User: The target is an HTH iclR-type domain-containing protein from Phenylobacterium.

Target sequence: MAQPIVPLLRENYASIAKDLLTPLVDVLNVGRDRTGGDLDSLLIILVVALRTAEDRRIAGMTLEQVLNGEVQSYPSLTTNVRSIADSTSIPKETVRRKVGALIEAGWIAREDHSLALTPLASRMLTDVRESLFLMAVRNHQTVLPYAERAADEA

Starting minibinder: MSKKEIYQKIAKELEEFLEENGDKITPVEKMIVKALIKAFKKDTFKGFAKEYLEFLYENKKNYKNIKPILEKVYPIVLKSL

This is the structural model for those sequences.
């Protein structure tokens, strides 16, 4: 039986902390800069994006199709101020105010009973998406030796 | 003039506008101008800075207090191809 990897990472945190934190800080810095210098606004935008991604009709689309707004969006989950506040632990009144600002700035649109990212917002988030890809690759490289060690020691 | 030089000029114009008019624009307009400055300083979106400026210019009636700077910088960005 393979050991869980998390205990090995915990035991070795001092030697891998930089590799774990550097790409995370890069994602947060890029995201904050693109969303007006505000991490709560970034988090709100990411939750809206996440709920859009949960739509199964997106699963077969290329990135270019998504960026060009080729999604006929009927989100499977309602995205509103309450659901965003529940997902982020940001106070509901703060979420309401920031969603209003993001709508006025052209980043979020109301679609029937739900909120969605505009195609413009999706394109402006390209660097955030690229930094997430790089983080995923670096995390794999960081974790792989410990995953192999856990498997061998089982 | 190179694309990089055009973009830095636009970022400088936006910075000067923000410094002189920051207390005369709405909080949302201020957020927009700050986002534009960052986009033009570091355009890793391969033209998304130009795309956002174009959207704002096409909708400039919704952003009355920054309309003058949009009208100033939009012609400049068109010189970048």

Reply: All structures and binding changes here are computed by a prediction model, not measured.

User: What does the first step, K42->H/K46->N in the binder, do?

Reply: It is predicted to be beneficial, and this variant becomes the parent. Loop residue K46 had no stable contact, whereas N46 hydrogen-bonds through its backbone to target R123 and rests against T126. Position 42, in helix 2, only grazes target R34 before and after. Binder K34 gains target G36, and binder Y52 trades target M124 for W107. Neither change can be credited alone.

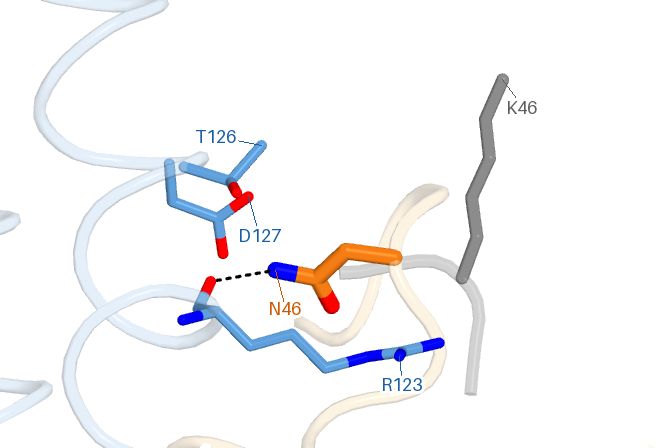
K46->N near target R123, T126 and D127, with the old side chain gray, the new one orange and target residues blue. In every panel, a dashed line is a polar contact in that particular model; the text counts only contacts that most of the models share.

User: What about K38->W?

Reply: Predicted binding is reduced, so the parent stays. K38, in helix 2, lies against target D33, but with tryptophan the model finds no reliable binding arrangement. A bulky aromatic ring may fit this charged patch poorly.

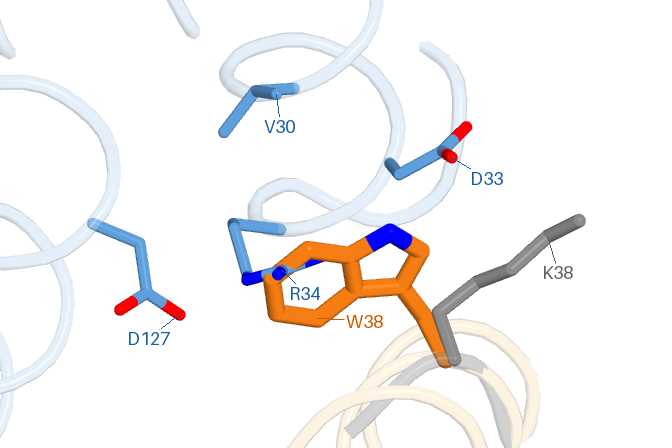
K38->W laid onto the parent's pose, near target D33 and R34.

User: And E51->Q?

Reply: It is predicted to be neutral and is not kept. E51, in helix 3, forms a salt bridge with target R123 and touches L120. Glutamine loses both but hydrogen-bonds to R123, suggesting that an uncharged polar partner is enough for this arginine.

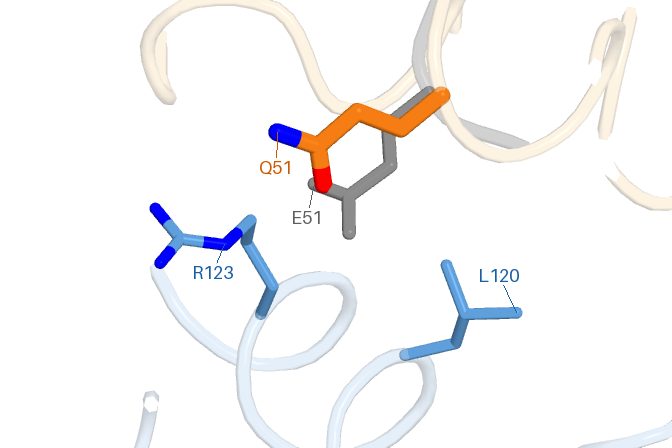
E51->Q with target L120 and R123.

User: How does Y52->D fare?

Reply: It is predicted to be severely damaging and is dropped. Y52, in helix 3, hydrogen-bonds to target W107 and the A105 backbone while lying against W107 and L120. Aspartate leaves no dependable model of the complex. It probably lacks the reach for those bonds, and would put a charge among nonpolar groups.

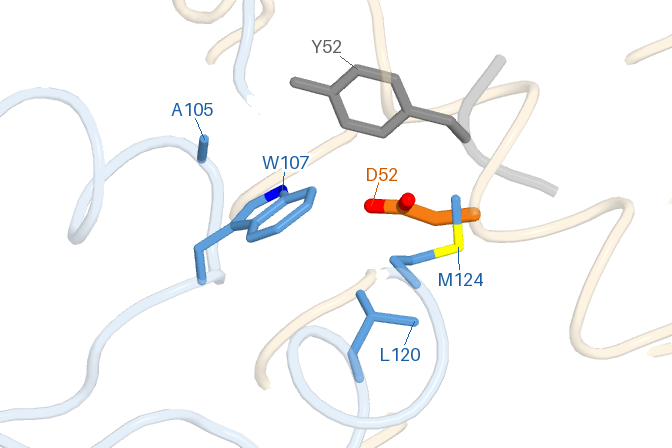
Y52->D with target A105, W107, L120 and M124.

User: What happens with K38->S?

Reply: This variant is predicted to bind much better and becomes the parent. Like lysine, serine touches target D33, but it also hydrogen-bonds to D33 and R34. Binder H42 now settles against R34, and binder M31 reaches target L102. A short polar side chain plausibly lets helix 2 sit closer.

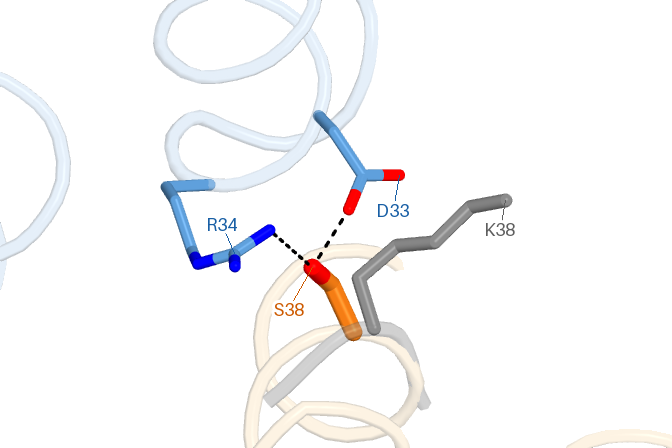
K38->S with target D33 and R34.

User: What about K34->T/Y52->L?

Reply: The calculation strongly disfavors the pair, so the parent stands. Binder K34, in helix 2, touched target G36, and Y52 bonded to target A105 and W107; the variant cannot be placed reliably. Leucine has no hydroxyl or aromatic ring, a likely cause, though threonine may contribute.

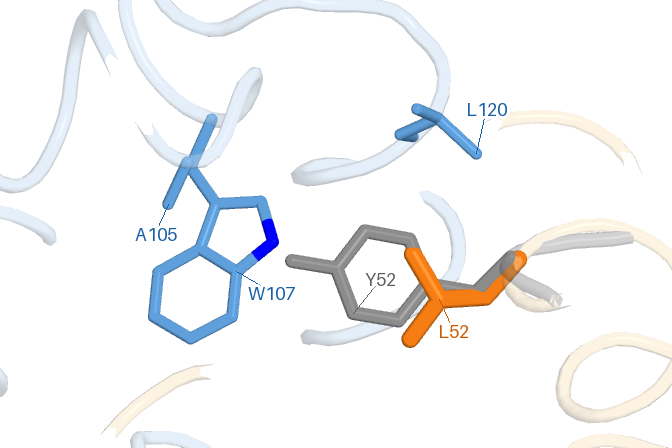
Y52->L laid onto the parent's pose, near target A105, W107 and L120.

User: And T44->I/G47->S?

Reply: Predicted binding is essentially unchanged, and neither is kept. In the binder's loop, T44 only brushed target D127, and G47 target R123. Their replacements make no lasting contact, and binder F45 loses target T126. These peripheral contacts seem to matter little.

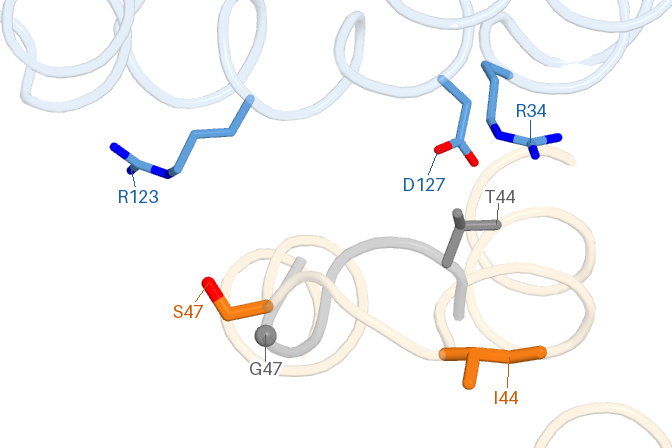
T44->I/G47->S near target R34, R123 and D127.

User: What does F45->M/Y52->F do?

Reply: It is predicted to be highly deleterious and is discarded. Loop residue F45 lay against target T126, D127 and E130, but the variant has no trustworthy pose. Phenylalanine at 52 keeps the ring without the hydrogen-bonding hydroxyl. That loss could explain the result, but so could removing the ring at 45.

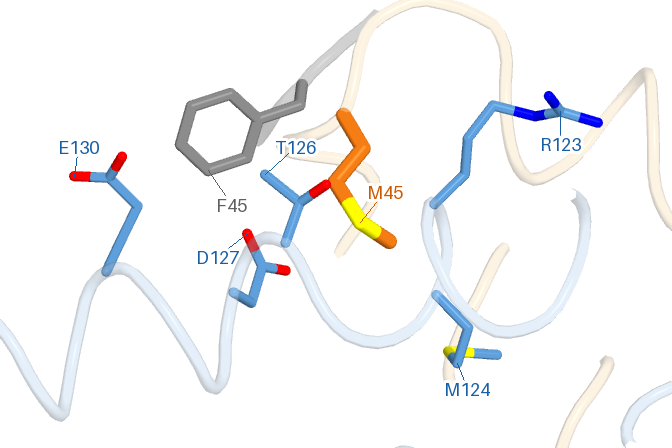
F45->M with target T126, D127 and E130.

User: How about M31->V?

Reply: The variant is predicted to bind worse, so methionine stays. From helix 2, M31 reaches target A101, L102 and W107, while valine touches only W107. It appears too short to cover this hydrophobic patch.

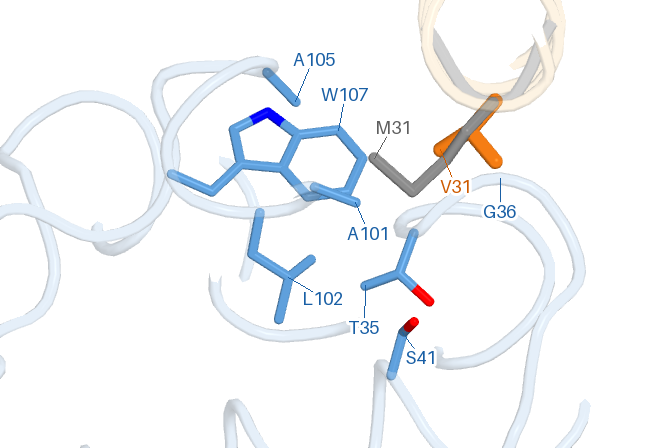
M31->V with target A101, L102 and W107.

User: And K34->Q?

Reply: It is predicted to be tolerated, without a gain, and is not adopted. Glutamine rests on target G36 just as lysine does, so the contact apparently needs no positive charge.

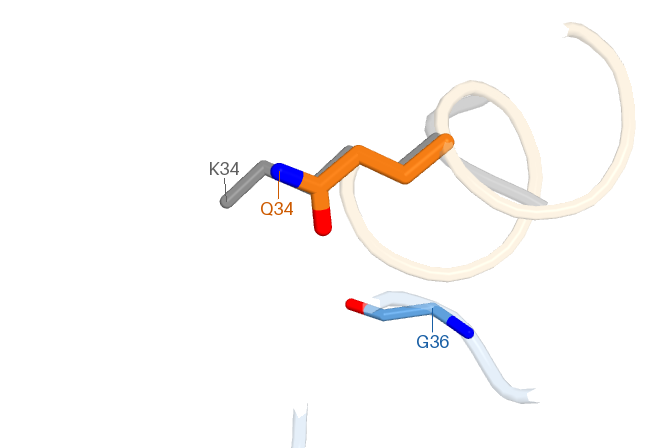
K34->Q with target G36.

User: What comes of T44->P/F48->A?

Reply: Predicted binding is improved, making this the parent. P44 gives up threonine's faint contact with target D127. A48, in helix 3, touches target R123 and M124 as phenylalanine did. Binder A39 and Y52 now reach M124, and binder S38 fits against target R34. Less bulk at 48 may allow a closer approach, and proline may stiffen the loop, but their effects are not separated.

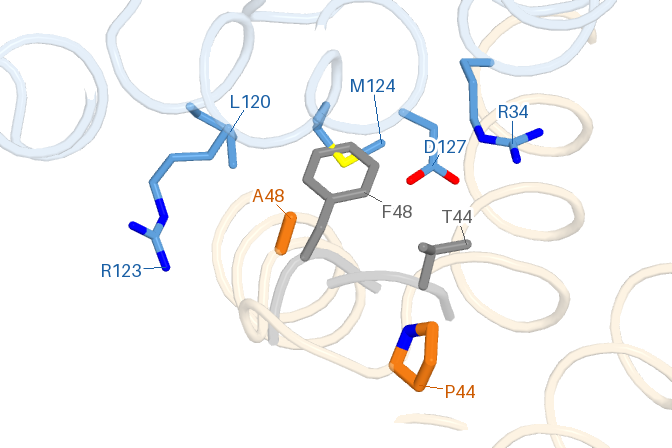
T44->P/F48->A near target R34, R123, M124 and D127.

User: What about N59->K?

Reply: It is predicted to be neutral, and the parent is retained. Neither residue at this helix 3 position holds a contact with the target. Binder P44 and F45 pick up target M124 and L67, respectively, with no evident benefit.

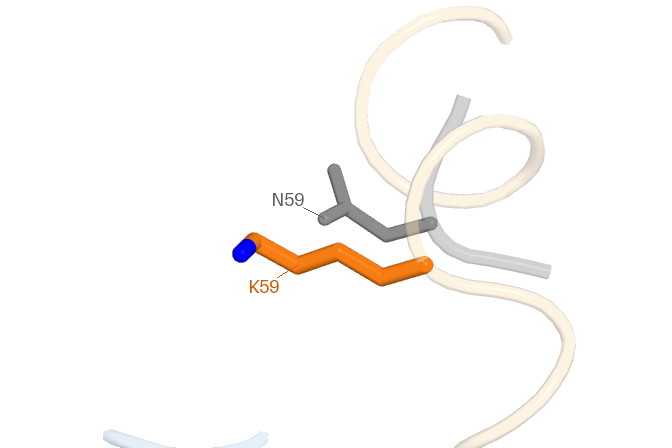
N59->K, with no target residue close enough to be drawn.

User: And S38->K?

Reply: The calculation disfavors it, so serine remains. Lysine forms a salt bridge with target D33 but gives up serine's hydrogen bonds to D33 and R34 and its packing on R34. Pairing opposite charges seems not to compensate for the close polar fit.

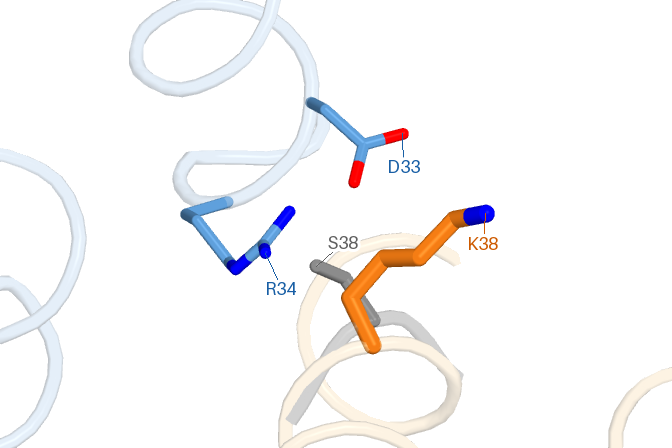
S38->K with target D33 and R34.

User: How does V28->Y/S38->Q do?

Reply: The pair is predicted to bind far worse and is set aside. In helix 2, V28 touches target A101 and E104, while tyrosine keeps only A101. Q38 still lies against target D33 and R34, but without the hydrogen bonds. Either larger side chain might hold the helix away from the target.

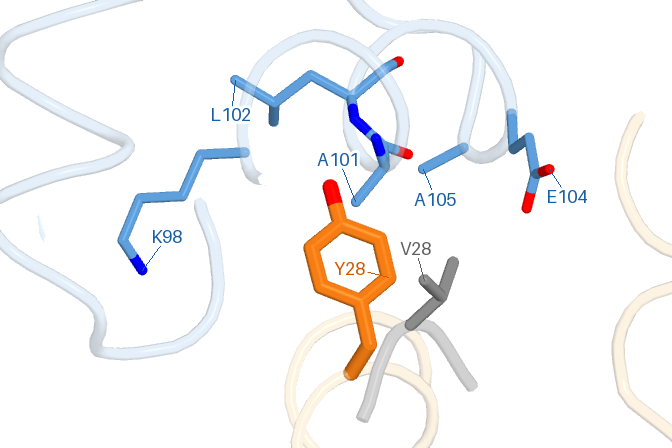
V28->Y with target A101, E104 and A105.

User: What about H42->K/Y52->M?

Reply: Predicted binding is sharply reduced, and the parent holds. H42 rested on target R34, and Y52 engaged target A105, W107, L120 and M124; the variant yields no credible pose. Methionine cannot reproduce tyrosine's hydrogen bonds, which would fit the other replacements at 52, although lysine beside R34 may also be unfavorable.

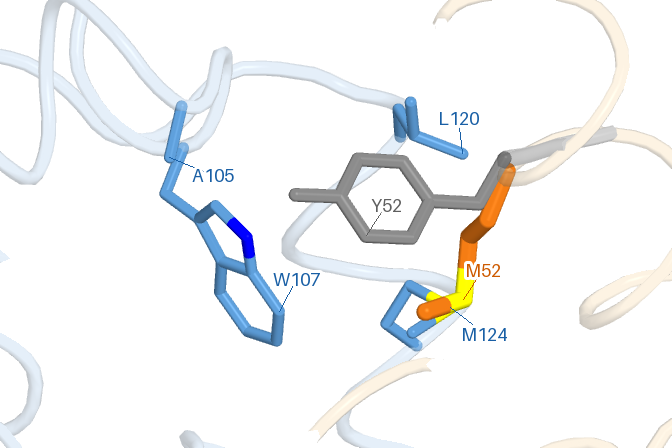
Y52->M laid onto the parent's pose, near target A105, W107, L120 and M124.

User: And A48->M?

Reply: It is predicted to be deleterious, so alanine stays. Both residues touch target R123 and M124, so the contacts alone do not explain this. Together with the earlier step that removed F48, it suggests there is little room here.

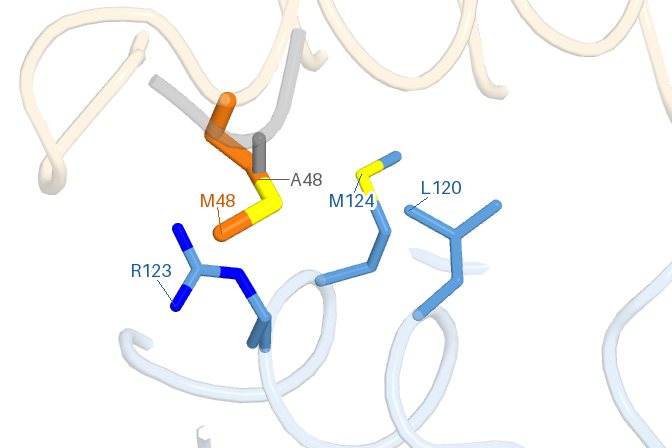
A48->M with target L120, R123 and M124.

User: What does A35->R do?

Reply: It is predicted to be very damaging and is not carried forward. Binder A35, in helix 2, only skims target R34, G36, W107 and M124. Arginine hydrogen-bonds to the target's T35 backbone and presses on T35 and W107, but binder M31 loses target L102, and S38 loses its packing on target R34. The long, charged side chain probably disrupts its neighbors' fit.

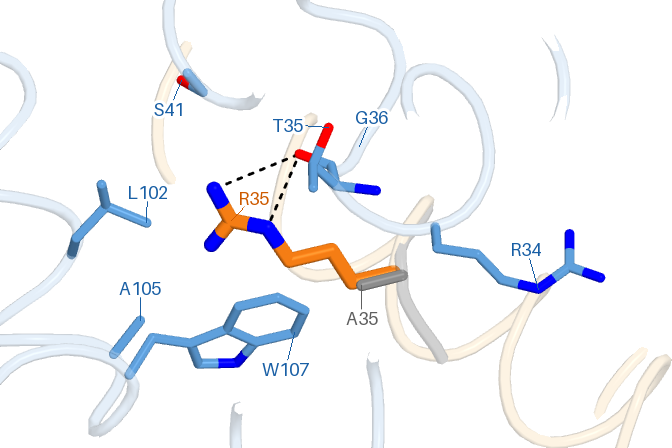
A35->R with target R34, T35, L102 and W107.

User: And M31->F?

Reply: It is predicted to be advantageous and is kept. In this parent, M31 touches target G36 and L102. Phenylalanine retains both and adds T35, A105 and W107, while binder P44 gains target M124. The broad ring seems to fill the patch that valine left partly uncovered.

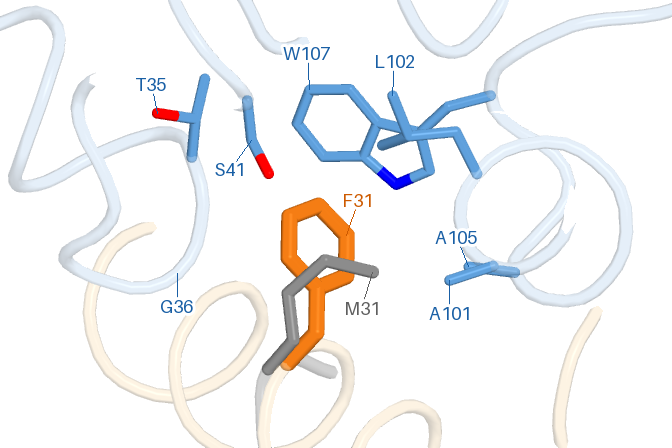
M31->F with target T35, G36, L102, A105 and W107.

User: Which design is best overall?

Reply: The one from that step, carrying M31->F/K38->S/K42->H/T44->P/K46->N/F48->A. It is predicted to bind far better than the start, with a confidently modelled interface.

Final sequence: MSKKEIYQKIAKELEEFLEENGDKITPVEKFIVKALISAFKHDPFNGAAKEYLEFLYENKKNYKNIKPILEKVYPIVLKSL

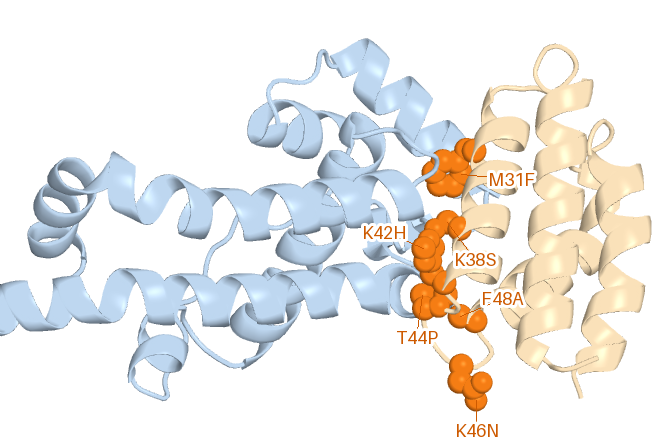
The final complex, with the target pale blue, the binder pale orange and side chains that differ from the start as orange spheres.

User: What does this target want from a binder?

Reply: The predictions favor two aromatic anchors around target A105 and W107: phenylalanine at binder position 31 for nonpolar coverage, and tyrosine at 52 for packing and hydrogen bonds. Every variant lacking Y52 is strongly disfavored, though only aspartate is tried alone. At 38 they favor a small polar serine bonding to target D33 and R34, and at 35 and 48, alanine.

Binder V28, I32, H42, F55 and Y63 add supporting contacts, though their individual worth is untested. Glutamate or glutamine at 51 suits target R123, and binder positions 34, 44, 47 and 59 look permissive.

The calculations argue against shortening 31 to valine, replacing Y52, or putting long or bulky side chains at 35, 38 or 48, even when these offer a new hydrogen bond or salt bridge.